Tuning a nanobody against a Lacticaseibacillus DUF6877 protein

The starting design is a 121-residue nanobody that rests its three CDR loops and part of its framework against a largely helical surface. That surface belongs to the target, a DUF6877 family protein from Lacticaseibacillus, or possibly one domain of it.

Target sequence: MSEDAKRVEEYADRLTKVANKIPIEMLEDIQKRMGDWALSGQSMGAPYIGNLVKNAERMADMAEAEK

Starting binder: QVQLQESGGGLVQAGGSLRLSCAASRSISSFLFTNWYRQPPGMQRELVATILRSGNTKYADSVKGRFTISRDRARNTVYLQMNSLKPEDTGVYYCNALAADSDTGRLYSYWGQGTQVTVSS

Predicted starting complex, target first:
């Protein structure tokens, strides 16, 4: 399994854990950005992709804090 | 390399139901996301439902409580059950998947050809 394949599996797992706590619009945006990034030939390990997942986790944390 | 084929569209009166199917040419277990989009006449394509590889589902507010996305991994098929249909639901419905190559981690986005749904008042 390549480094990129390991990163994709990590990101999929992390997104699964927060999916119920974020808006569908955010989930759509993440899918589109991941696809565009990969299509351009850029690394899935780049900080940009990691930041997309971190932002989803922050949004989920904010939603929990507001309960 | 993955082919998606939608079926189940048609003409239905308001209040009616339809079930759309999206058959994949290979295992849907590799799909990170599988989506249903719709494109109303003269409008942009919009996401209506998504199912993650985990089975988690999300819906647009306009269809919550009326539409259900599901899958049958044995048949490599994703479904959209559409109940309480409204004229505003009229459009071409597209299946879309974001799949990962398990060896390289490359991502690919695949689209079906679409199936027409027409809801008459």
């Amino acid at each position: 399994m390549s480094e990129d394949a390991k990163r994709v599996e990590e990101y999929a797992d992390r997104l699964t854990k927060v999916a119920n706590k974020i808006p569908i619009e955010m989930l759509e945006d993440i899918q589109k950005r991941m696809g565009d990034w990969a299509l351009s030939g850029q690394s899935m390990g780049a900080p940009y992709i990691g930041n997309l997942v971190k932002n989803a986790e922050r949004m989920a944390d904010m939603a929990e804090a507001e309960k | 390399q993955v082919q998606l084929q939608e079926s189940g569209g048609g003409l239905v009166q308001a209040g009616g139901s339809l079930r759309l199917s999206c058959a994949a040419s290979r295992s849907i277990s590799s799909f990170l996301f599988t989506n249903w989009y719709r494109q109303p006449p003269g409008m942009q394509r919009e996401l209506v439902a998504t199912i993650l590889r985990s089975g988690n589902t999300k819906y647009a507010d306009s269809v919550k409580g009326r539409f259900t996305i599901s899958r049958d991994r044995a048949r490599n098929t994703v479904y959209l059950q559409m109940n309480s249909l409204k004229p505003e639901d009229t459009g071409v419905y597209y299946c879309n998947a974001l799949a990962a190559d398990s060896d390289t981690g490359r991502l690919y986005s695949y689209w079906g050809q679409g199936t027409q749904v027409t809801v008459s008042s």

Numbering runs sequentially along each chain, without an antibody scheme. All structures and binding changes here are computer predictions, not laboratory measurements.

In CDR1, binder L32 lies against target V8, while binder F33 and N35 meet target Q31. Framework residues Y37 and L47 cover target E28. CDR2 forms a salt bridge from R53 to target E9 and hydrogen bonds from N56 and K58 to the target's backbone. CDR3 reaches target S2 and sets its L107 among target V8, M34, A38 and M44. Each variant is built on the best design so far, the incumbent, and compared with it.

1. Problem: Do F33W, A100V and L107V make this binder stickier to the target? Solution: No, it is predicted to be far less sticky. In the incumbent, F33 rests on target Q31, A100 grazes target V8 and L107 fills a hydrophobic patch. The variant has no reliable pose. A larger ring might crowd the interface and valine might underfill the patch, but neither effect is isolated.

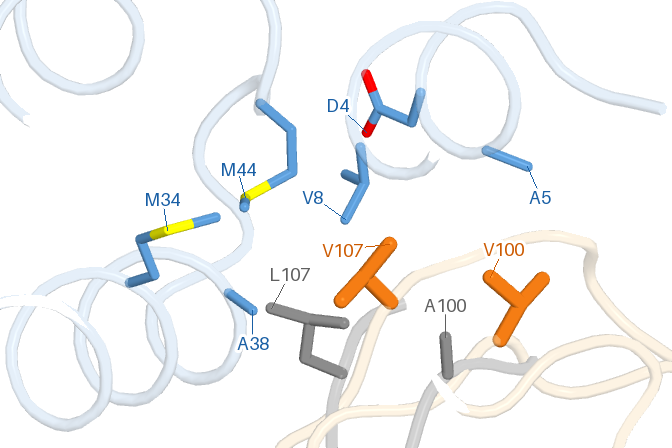
Binder L107V and A100V, with old side chains gray and new ones orange, near target V8, M34, A38 and M44 in blue. These views use one predicted model apiece and draw its polar contacts as dashes; a bond that most other predictions lack is treated as absent in the text.

2. Problem: Would the binder bind better or worse after K58L? Solution: Far worse, the prediction says. Binder K58 hydrogen-bonds to the backbone of target A19 and I22 and lies along target I24 and L27. With leucine, the binder cannot be placed confidently, so there are no new contacts to explain the loss.

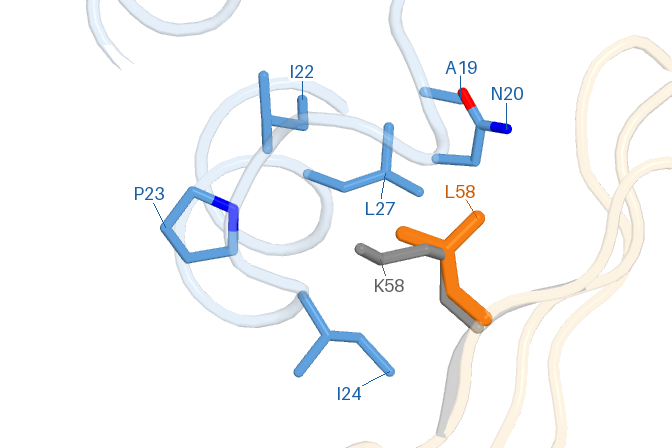
Binder K58L beside target A19, I22, I24 and L27.

3. Problem: How would N56T, L98I and T104N change the interaction with the target? Solution: They are expected to weaken it. The hydrogen bonds from binder N56 to target T16 and from binder T104 to target S2 fade to glancing contacts, as does the packing of binder position 98 on target Q31. Binder D103 also releases target S2. Several small losses may be adding up.

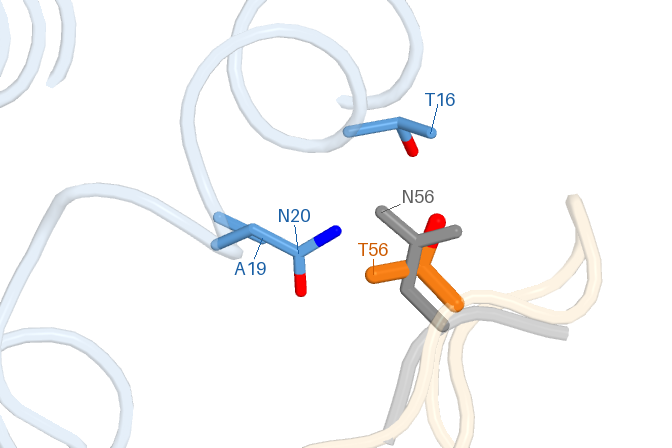
Binder N56T beside target T16, A19 and N20.

4. Problem: In terms of binding, is L98Q an improvement or a regression over the incumbent? Solution: A large predicted regression. Glutamine keeps leucine's contact with target Q31 and even adds a hydrogen bond to its backbone. Elsewhere, binder Y37 loses its hydrogen bond to target E28. Perhaps the new bond does not repay the cost of pulling a polar amide out of water.

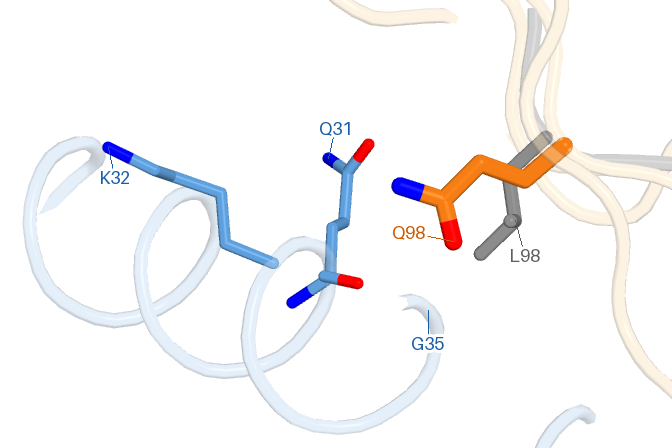
Binder L98Q beside target Q31, K32 and G35.

5. Problem: Does K58V turn this into a better or a worse binder? Solution: A better binder, as modelled, and the new incumbent. Valine gives up lysine's backbone hydrogen bonds and nestles against target A19, I24 and L27. Binder L52 gains contact with target T16 and A19, and binder T50 moves from target I24 to L27. Since leucine fares badly here, the benefit probably depends on valine's compact shape as well as its hydrophobicity.

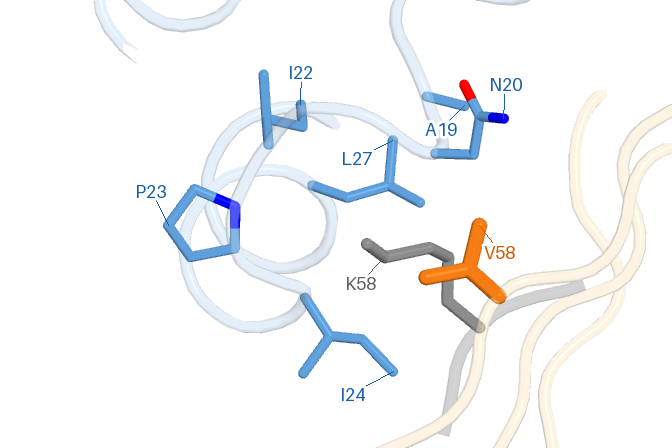
Binder K58V beside target A19, I22, I24 and L27.

6. Problem: Does the variant with V58H, D103H and L107M bind the target more tightly than the incumbent? Solution: No; computed binding is much weaker. Binder V58 and L107 both occupy hydrophobic patches, while D103 holds target S2 through its backbone. No dependable arrangement emerges for the variant. Histidine may be too large or polar for valine's site, though the other substitutions could also be responsible.

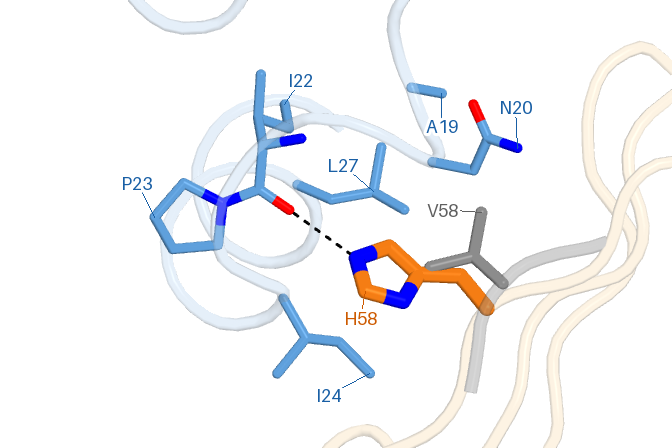
Binder V58H beside target A19, N20, I24 and L27.

7. Problem: Do L52F, R53E and G105L make the binder stickier? Solution: No, much less sticky in the prediction. Binder L52 sits on target T16 and A19, R53 pairs with target E9, and G105 skims the target's N-terminal region. The variant's placement is uncertain. Putting a negative charge opposite target E9 plausibly causes repulsion, and the two bulkier residues may add crowding.

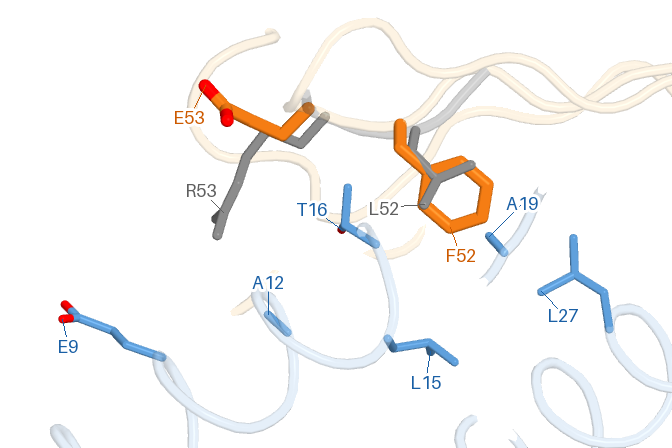
Binder L52F and R53E near target E9, T16, A19 and L27.

8. Problem: Would the binder bind better or worse after Y108S? Solution: Neither; predicted binding is similar, and the incumbent stays. Neither tyrosine nor serine makes lasting contact with the target, which probably explains why losing the ring matters so little.

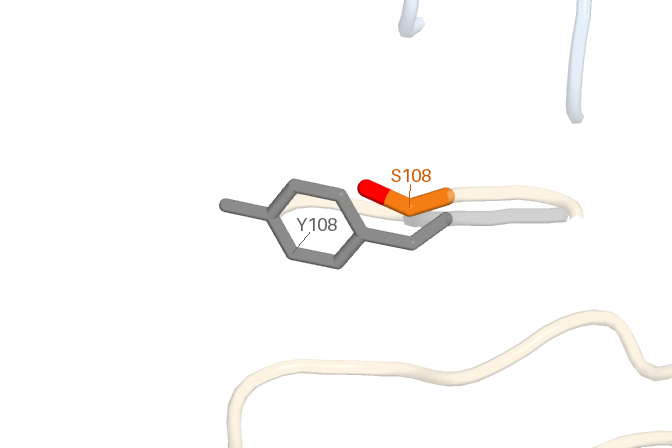
Binder Y108S, with no target residue close enough to draw.

9. Problem: How would L98I, G105N and L107S change the interaction? Solution: They are predicted to weaken it greatly. Binder I98 meets target Q31 more closely than leucine does, but N105 makes no stable contact. Binder S107 abandons target V8, M34, A38 and M44 and only brushes target L39. Losing that hydrophobic anchor is a likely cause, although it is not tested alone.

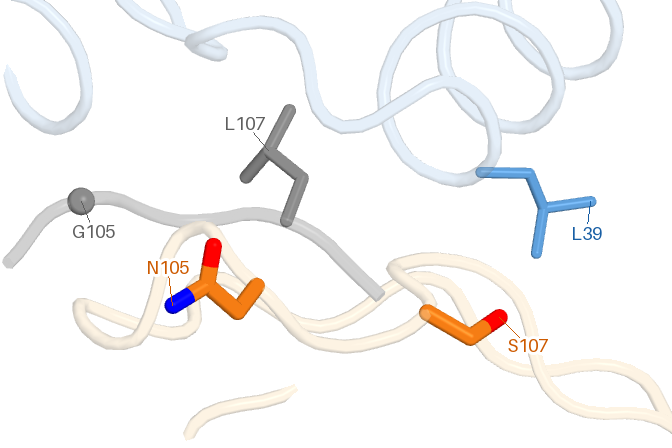
Binder L107S and G105N near target L39, with the old binder laid onto the new pose.

10. Problem: Is the variant with S54N, A100L and D103S an improvement or a regression? Solution: A large improvement in predicted binding, and all three substitutions join K58V in the incumbent. Binder N54 keeps serine's contact with target T16 and adds a hydrogen bond to its backbone. Binder L100 presses against target V8 and M44, where alanine hardly reaches V8. Binder S103 lets go of target S2, while binder F33 gains target L15 and M34. Fuller hydrophobic packing may outweigh the lost bonds, but the credit belongs to the set.

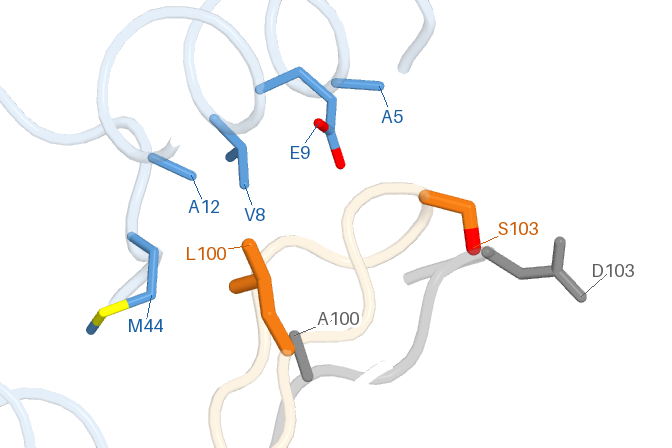
Binder A100L and D103S near target A5, V8 and M44.

11. Problem: Does L52F make a better or a worse binder? Solution: A far worse one, by prediction. Phenylalanine retains leucine's contacts with target T16 and A19 and extends to target L27. However, binder F33 and T50 both lose that same L27, and binder R53 loses a salt bridge to target D13. The ring seems to gain its contact by displacing well-seated neighbours.

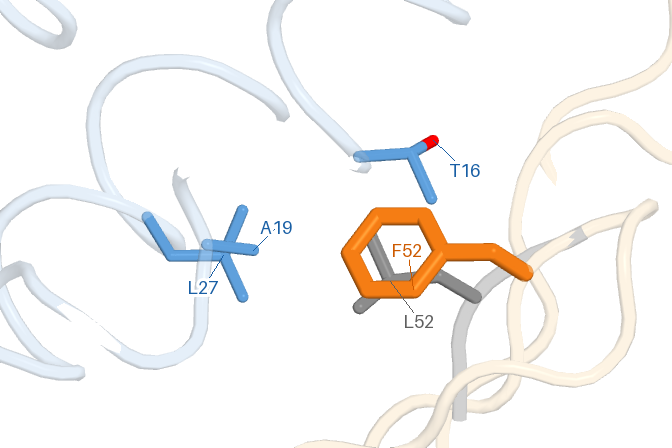
Binder L52F beside target T16, A19 and L27.

12. Problem: Does the variant with L32I, F33D and Y59M bind more tightly than the incumbent? Solution: No; modelled binding is far weaker. Binder L32 touches target A12, Y59 grazes target I24, and F33 spans target L15, L27, Q31 and M34. The variant yields no trustworthy pose. A short, charged aspartate in that mostly hydrophobic site is the leading suspect among the three.

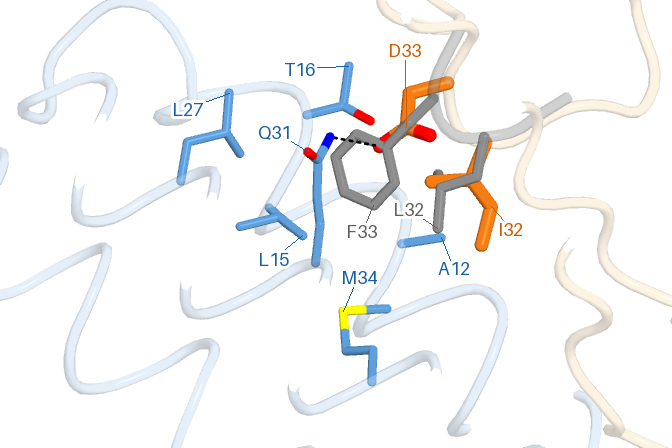
Binder F33D and L32I near target A12, L15, L27, Q31 and M34.

13. Problem: Does Y59L make the binder stickier? Solution: No, it is expected to be about equally sticky, so tyrosine stays. Both side chains make only faint contact with target I24, suggesting that this position contributes little.

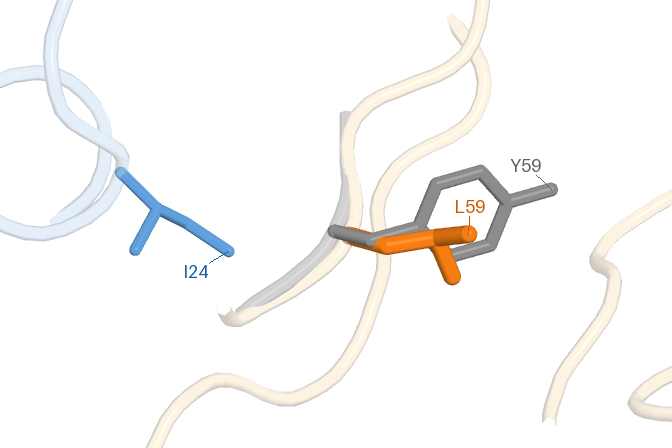
Binder Y59L beside target I24.

14. Problem: Would the binder bind better or worse after S102T? Solution: Neither; computed binding is comparable, and serine is retained. Binder S102 hydrogen-bonds to target E9, whereas threonine, with its extra methyl group, leans on target V8. A polar contact appears to be traded for a nonpolar one of similar worth.

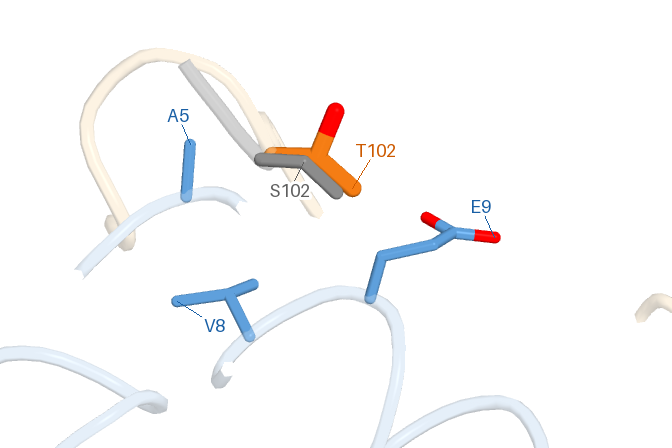
Binder S102T beside target A5, V8 and E9.

15. Problem: How would F33K, R53E and N56H change the interaction? Solution: They would weaken it sharply, according to the prediction. Binder F33 occupies a largely hydrophobic site, R53 pairs with target E9 and D13, and N56 touches target N20. The variant cannot be positioned reliably. Burying lysine and pointing glutamate at two acids both look costly, but their effects cannot be separated.

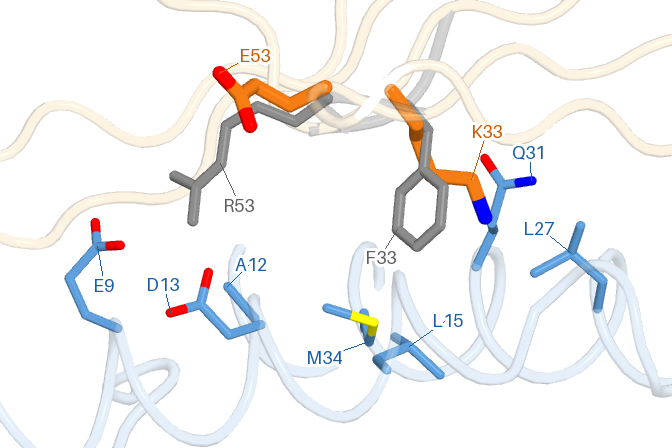
Binder F33K and R53E near target E9, D13, L15 and M34, with the variant laid onto the earlier design's pose.

16. Problem: Is the variant with F33S, T50L and G105D an improvement or a regression? Solution: A large regression in modelled binding. Binder S33 offers a hydrogen bond to target Q31 in place of the ring's broad packing, while L50 keeps threonine's contact with target L27. Binder D105 bonds to target S2, giving up glycine's backbone bond to target M44. The whole binder shifts, and the new polar contacts apparently fail to replace what is lost.

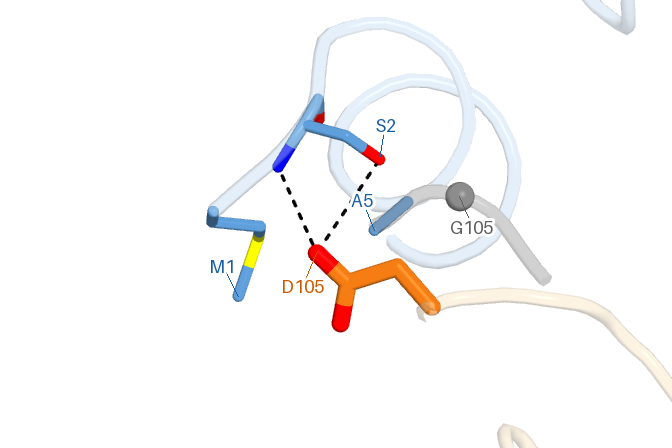
Binder G105D near target M1, S2 and A5, with the old binder laid onto the new pose.

17. Problem: Does the variant with N35Q, S103T and G105Q bind more tightly than the incumbent? Solution: No; predicted binding is much weaker. Binder N35 hydrogen-bonds to target Q31, S103 brushes target A5, and G105 pairs backbone to backbone with target M44. With no convincing pose for the variant, the cause is unclear, though either glutamine could disturb a closely spaced hydrogen bond.

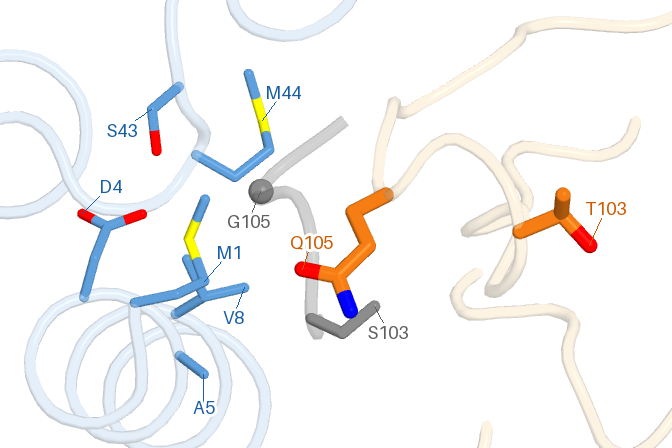
Binder G105Q and S103T near target A5, V8 and M44, with the variant laid onto the earlier design's pose.

The best design is variant 10, which carries S54N, K58V, A100L and D103S. It is predicted to bind far better than the start, with a confidently modelled interface.

Final binder: QVQLQESGGGLVQAGGSLRLSCAASRSISSFLFTNWYRQPPGMQRELVATILRNGNTVYADSVKGRFTISRDRARNTVYLQMNSLKPEDTGVYYCNALALDSSTGRLYSYWGQGTQVTVSS

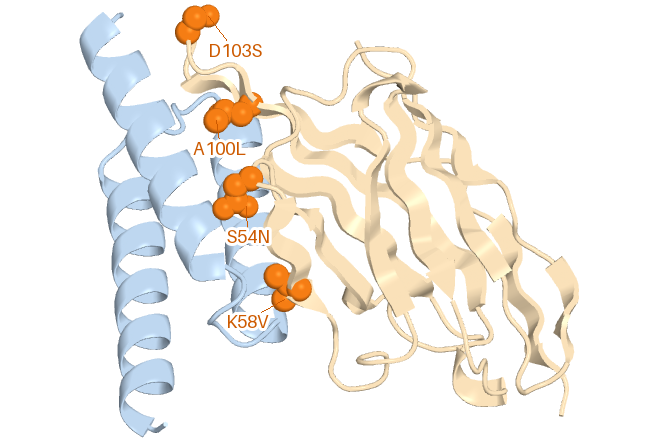
The final complex, with the target pale blue, the binder pale orange and the side chains that differ from the start as orange spheres.

What does this target want from a binder? The predictions favor well-fitted hydrophobic side chains. Binder F33 supplies an aromatic ring for target L15, L27, Q31 and M34. Leucines at binder positions 100 and 107 together cover target V8, M34 and M44, and another at 98 meets target Q31. In CDR2, size matters: single substitutions favor valine over leucine or lysine at 58, and leucine over phenylalanine at 52.

Around that packing, the favored design keeps a positive R53 facing target E9 and D13, short amides at N35 and N54 for hydrogen bonds to target Q31 and T16, and a glycine at 105 against the backbone of target M44. Binder positions 59, 102 and 108 tolerate the single substitutions tried. The predictions argue against extra bulk at 52 or 58 and a polar amide at 98. Less directly, since the evidence comes from combined substitutions, they also discourage replacing F33 or G105, reversing the charge of R53 and shortening L107.